# Swapping residues in an antibody Fv against a Yinghuangia acyl carrier protein

The target is an acyl carrier protein from Yinghuangia, or possibly one domain of it.

Target sequence: MNAPFGYEELSSLMKATAGIAADPLEMAANPESSFADFGLDSLGLMAIVAEIEHNYGTPLGPDAENRKSPREFVELVNSQLTSGV

Starting Fv, numbered sequentially along each chain: VH: EVQLQQSGPELVKPGASVKMSCKASGYTFTKHLMHWNKQSHGKSLEWIGYIEPERGSTGYNHKFKGKATLTVDKSSSTAYMDVRTLTSEDSAVYYCGRSNRIGYDYWGQGTTLTVSS VL: DVLMTQTPLSLPVSLGDQASISCRSSQTVSNPFVDALLEWYLQKPGQSPKLLIYKASNRYSGVPDRFSGSGSGTDFTLKISRVEAEDLGVYYCFQRLKIPDTFGGGTKLEIK

Predicted complex (target, then binder):
């Protein structure tokens, strides 16, 4: 995954990993929406975390699976990408 | 400096198990995935899997599921690989390697496993 | 599984020659959001592999500029503009986008 990580990247992962078609523009327009509002459950989020960690070669930290909204998740991933530089 | 020090060579009989180690130093152990790779004599490398050291979560090559088990001990910054039900096909050099966004920037020196009756 | 096919398997050269090694993947090793996770490693006799090239074309720190990587999609190339004795060994391409991560079969660079 490239930095910065955004809603385009997240939407692609949700489709590839969980089969969920979520519009990145809708996620951006509704920053307080949860993953559940887009149809992603906790198992789906765990799979997305594992995919990111595998591709980046680095852990996302202990809280990655606890971010319940796309906005919080995108912020977490980007904070990990910049702090590792 | 970053170093991955692997355990010494093993000579074991078929049917046994072996547990080899990879001790990391010179960096924060929980900031990198640890990968394991197998190289049979004179052959290419084969990826076994990785372990994420904070949560202990793993991803395995399907060819090694049930054969290899990856664990970590965070307090000693050490990764382990247990290989069970050994056959002569398991004779190889096994490497640990840490990853980052670039690739495997540091590798262990390798552990030679010889399975012989 | 993504099959990585390297050619040639053996590449005899004279010192100072240009060398070119091909790696073809059975699937793309990138997607619209991730650059090609295609790497090249050199394993010298008796040593662990060492990273040379990452993301198909970027030299790792300390790798001489006579090494260059190129390619995209499924076709990748490593070139050495002028082979030196320290370059001898086995070269592996490697993809780590899709589990299982997979190595090519290797290309042995050796003296004629």

Every structure and binding outcome here comes from prediction rather than measurement.

## Heavy-chain K31D

For heavy-chain K31D, the model expects binding to fall sharply. The CDR-H1 lysine only grazes target T58 and P59, yet with aspartate the Fv has no reliable placement. The charge reversal may be unwelcome on this acidic target, though the contacts cannot confirm that.

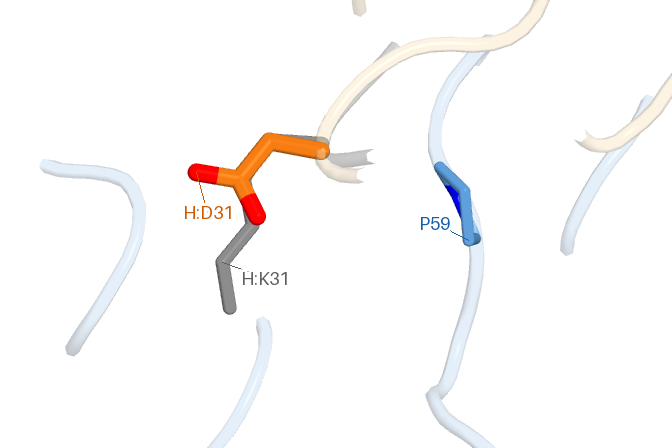
Heavy-chain K31D overlaid on the earlier pose near target P59, with the old side chain gray, the new one orange and target residues blue. The close-ups each come from a single predicted structure, whose polar contacts are dashed; the text counts only contacts that most of the models share.

## Heavy-chain L33I

Heavy-chain L33I is evaluated for its effect on binding, and the prediction is neutral. The CDR-H1 leucine rests against target G57, T58 and P59, with a backbone hydrogen bond to G57. With isoleucine, the Fv docks differently and this residue meets target I20 and A21, so the tie does not show that the two side chains are interchangeable. The starting design remains the reference, the best so far.

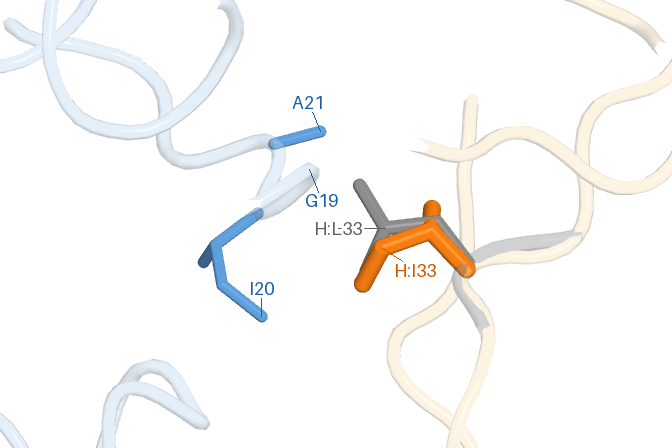
Heavy-chain L33I near target G19, I20 and A21, with the old binder overlaid on the new pose.

## Light-chain D35P

The complex bearing light-chain D35P is likely looser than the reference. The CDR-L1 aspartate brushes target N2, while proline makes no lasting contact. Farther away, heavy-chain E54 loses target P62, and heavy-chain E52 no longer sits near target E53. Proline's rigid backbone may reshape the loop and shift the Fv.

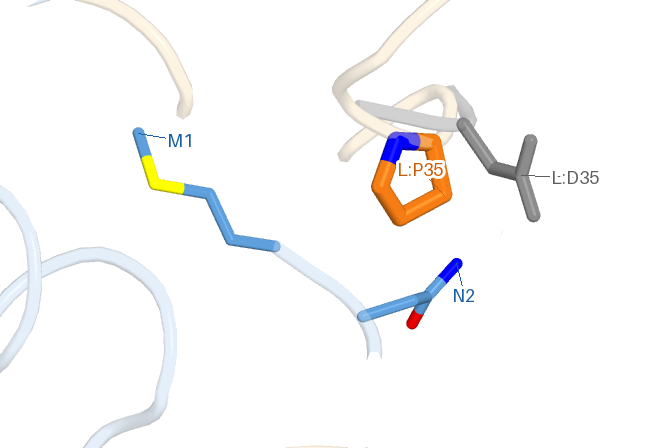
Light-chain D35P with target M1 and N2.

## Heavy-chain E52Q

The heavy-chain E52Q candidate is predicted to bind more tightly than the reference. In CDR-H2, the glutamate lies against target P59 but also close to target E53, putting two negative charges together. Glutamine keeps the P59 contact, and it both touches and hydrogen bonds to E53. A neutral amide of similar size probably turns repulsion into attraction. Light-chain D35 also gains a hydrogen bond to target N2. This candidate becomes the reference.

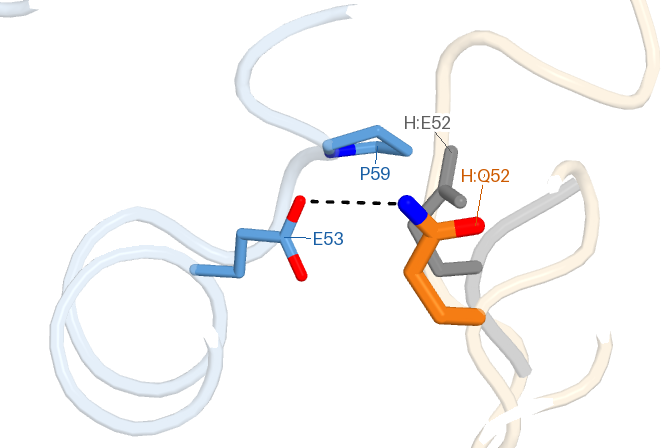
Heavy-chain E52Q with target E53 and P59.

## Heavy-chain P53Y

Heavy-chain P53Y likely makes a poorer binder than the reference. The CDR-H2 proline lightly touches target P59. Tyrosine, despite its size, finds no steady partner, and the bond between light-chain D35 and target N2 disappears. Proline may be helping to shape the loop.

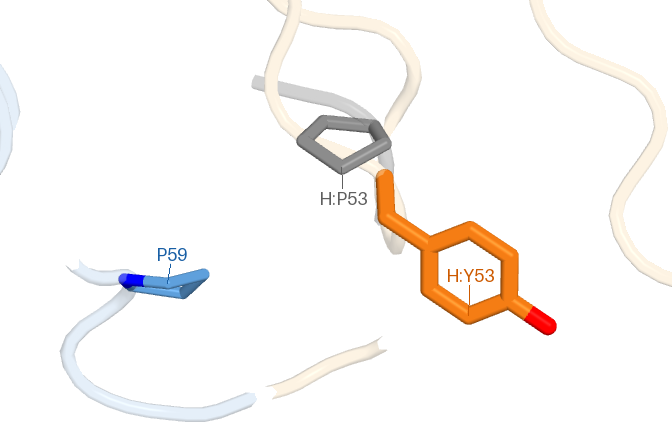
Heavy-chain P53Y with target P59.

## Light-chain L37I

For light-chain L37I, the model expects binding to hold. Leucine and isoleucine both rest against target N55 from CDR-L1, suggesting that this contact tolerates either branching pattern. The reference keeps leucine.

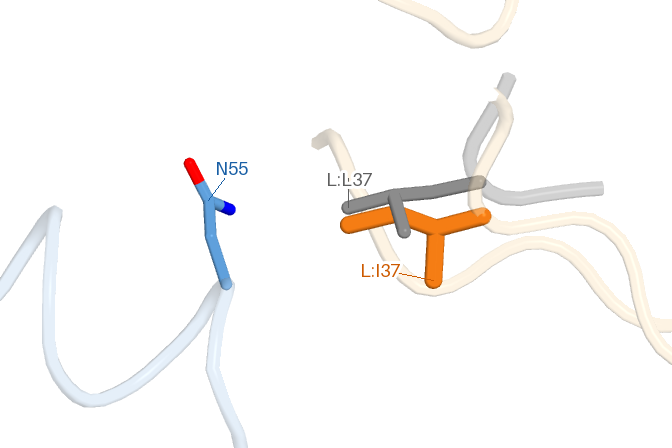
Light-chain L37I with target N55.

## Heavy-chain P53W

The computed verdict on heavy-chain P53W is unfavorable. Like tyrosine, tryptophan gives up the light touch on target P59 without finding another contact. Neighboring heavy-chain Q52 also stops packing against target E53. Both results fit a loop that is better arranged with proline than with a large aromatic residue.

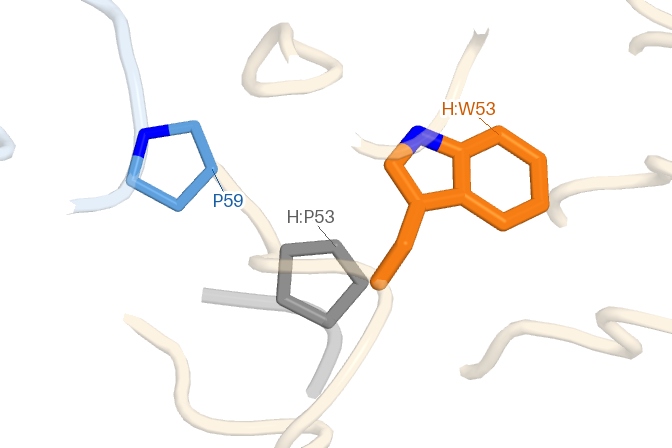
Heavy-chain P53W with target P59.

## Light-chain D35K

The complex bearing light-chain D35K is likely about as tight as the reference. Lysine reduces the hydrogen bond with target N2 to a glancing contact. Light-chain F33 trades its backbone bond to N2 and its contact with target S12 for target Y56, while light-chain V34 leaves target M1. The loop seems able to rearrange at little net cost, and the swap is not kept.

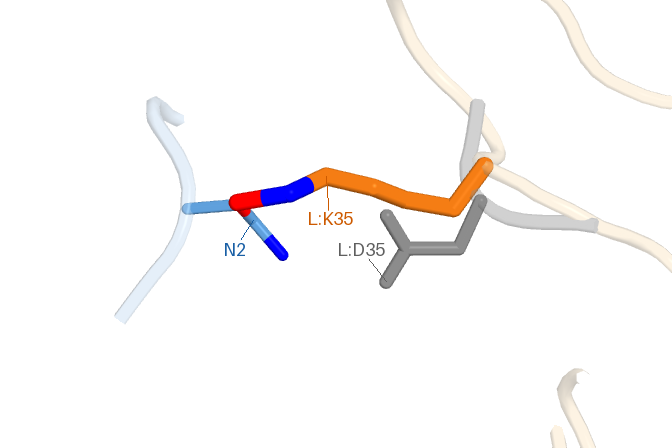
Light-chain D35K with target N2.

## Light-chain R96H

The light-chain R96H candidate is predicted to bind far less tightly than the reference. The CDR-L3 arginine hydrogen bonds to the backbone of target N55, near the end of a helix, where exposed carbonyls suit a positively charged donor. The shorter histidine only skims target H54 and N55, probably lacking the reach. Light-chain D35 also loses its bond to target N2.

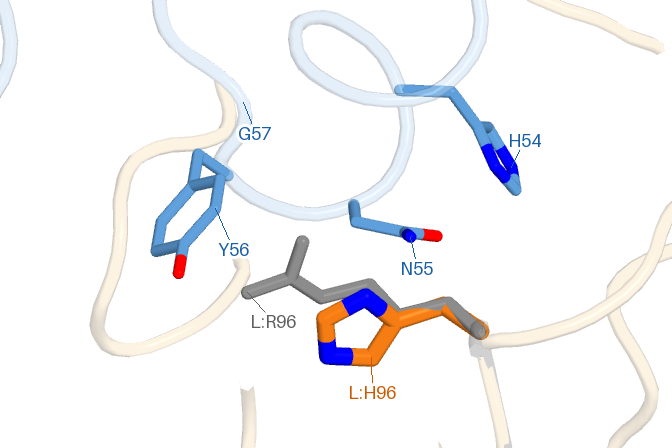
Light-chain R96H with target H54, N55, Y56 and G57.

## Light-chain R96F

Light-chain R96F likely gives a weaker binder than the reference. Phenylalanine's ring cannot donate arginine's hydrogen bond and hardly meets target H54 and N55. The losses spread: heavy-chain S99 stops packing against target G57, light-chain D101 stops packing against target H54, and light-chain F33 loses its backbone bond to target N2.

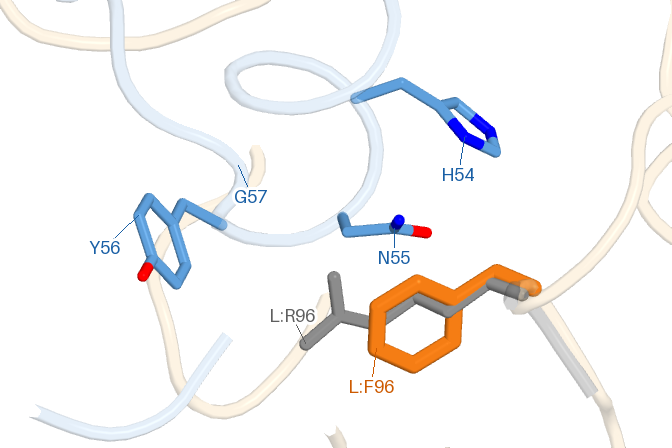
Light-chain R96F with target H54, N55, Y56 and G57.

## Light-chain R96T

For light-chain R96T, the model expects a steep drop in binding. Threonine has a hydroxyl but appears too short to replace arginine's bond, making only faint contact with target H54 and N55. Again, light-chain F33 loses its backbone bond to target N2, and light-chain D101 its packing against target H54.

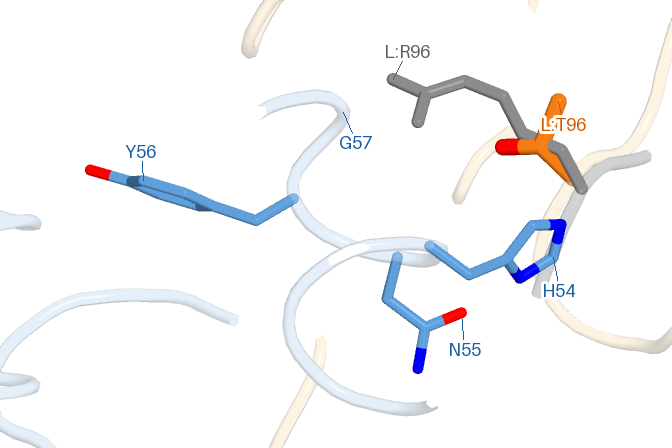
Light-chain R96T with target H54, N55, Y56 and G57.

## Heavy-chain S99L

Heavy-chain S99L draws a strongly unfavorable prediction. The CDR-H3 serine fits against target G57 and hydrogen bonds to its backbone. With leucine, no dependable pose emerges. Glycine allows a very close approach, so leucine plausibly crowds the spot as well as removing the hydroxyl.

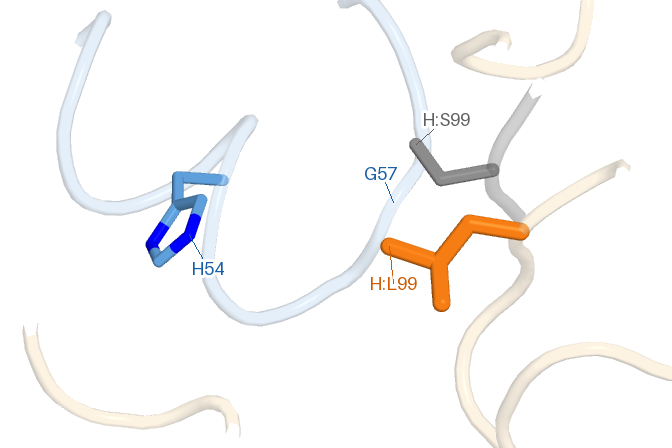
Heavy-chain S99L with target H54 and G57.

## Light-chain R96Y

The complex bearing light-chain R96Y is likely looser than the reference. Tyrosine lies against target N55 and hydrogen bonds to it through its own backbone, but arginine's side-chain bond is gone. Heavy-chain L33 also loses its backbone bond to target G57, and light-chain D101 its packing against target H54. The two larger rings cost less than histidine or threonine, so bulk may partly compensate, but none supplies arginine's long, charged donor.

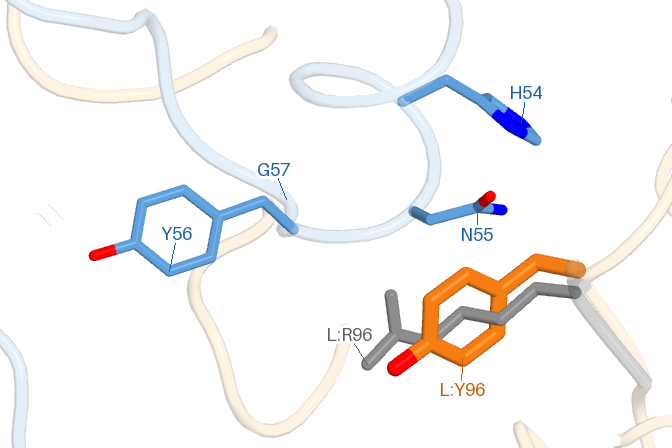
Light-chain R96Y with target H54, N55, Y56 and G57.

## Light-chain D35G

The light-chain D35G candidate is predicted to bind as tightly as the reference. Glycine gives up the hydrogen bond and just brushes target N2, while light-chain V34 picks up target Y56. With both lysine and glycine tolerated, the aspartate's bond looks dispensable, and proline's earlier penalty probably reflects backbone constraint. The reference is unchanged.

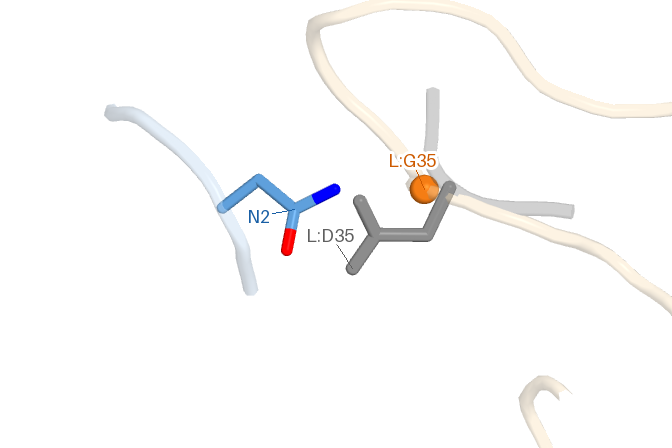
Light-chain D35G with target N2.

## Light-chain F33I

Light-chain F33I likely makes a better binder than the reference. The CDR-L1 phenylalanine lies against target E8, E9 and S12, a polar surface, with its backbone bonded to target N2. Isoleucine keeps E9 and reaches target F5, L13 and I52, suggesting that a compact, branched side chain fits a hydrophobic patch the ring misses.

The surrounding loop adjusts too: light-chain N31 hydrogen bonds to target N55, light-chain P32 meets target S12, and light-chain V34 meets N55. These gains apparently outweigh the lost bonds to target N2, including that of light-chain D35. The swap is kept.

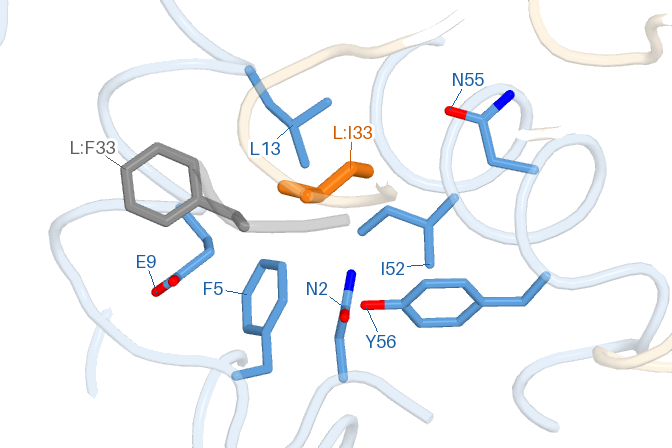
Light-chain F33I with target N2, F5, E9, L13, I52, N55 and Y56.

## The final design

The best design combines heavy-chain E52Q with light-chain F33I. It is predicted to bind far better than the starting Fv, with moderate confidence in the modelled interface.

Final sequence: VH: EVQLQQSGPELVKPGASVKMSCKASGYTFTKHLMHWNKQSHGKSLEWIGYIQPERGSTGYNHKFKGKATLTVDKSSSTAYMDVRTLTSEDSAVYYCGRSNRIGYDYWGQGTTLTVSS VL: DVLMTQTPLSLPVSLGDQASISCRSSQTVSNPIVDALLEWYLQKPGQSPKLLIYKASNRYSGVPDRFSGSGSGTDFTLKISRVEAEDLGVYYCFQRLKIPDTFGGGTKLEIK

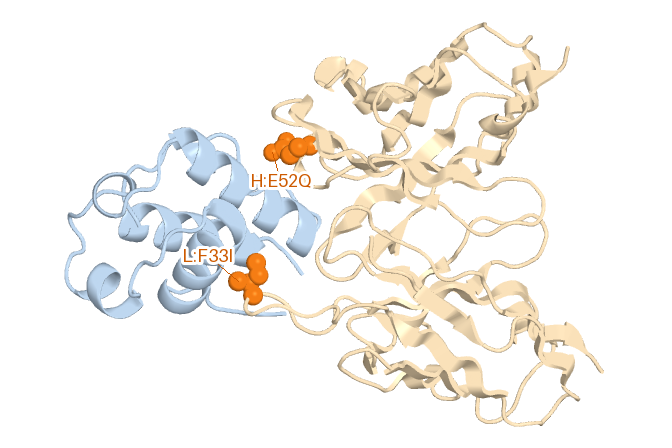
The whole final complex, with the target pale blue, the binder pale orange and side chains that differ from the start as orange spheres.

## What this target wants from a binder

The predictions favor a binder that grips the target's helix end and following loop, from E53 to P59. Two hydrogen bonds to the target's backbone appear central: a long, positive arginine at light-chain 96 for target N55, and a small, polar serine at heavy-chain 99 for target G57. Heavy-chain L33 and R101 add backbone bonds to target G57 and Y56, while light-chain D101 bonds to target H54, though the last two positions are untested.

Beside target E53, the predictions favor neutral glutamine at heavy-chain 52, with heavy-chain R55 forming salt bridges to target E53 and E65. For the patch formed by target F5, L13 and I52, they favor hydrophobic isoleucine over phenylalanine at light-chain 33.

Light-chain 37 accepts leucine or isoleucine, and light-chain 35 accepts aspartate, lysine or glycine but disfavors proline. The predictions also argue against acidic residues at heavy-chain 31 and 52, large aromatics at heavy-chain 53, leucine at heavy-chain 99, and every tested replacement for light-chain R96.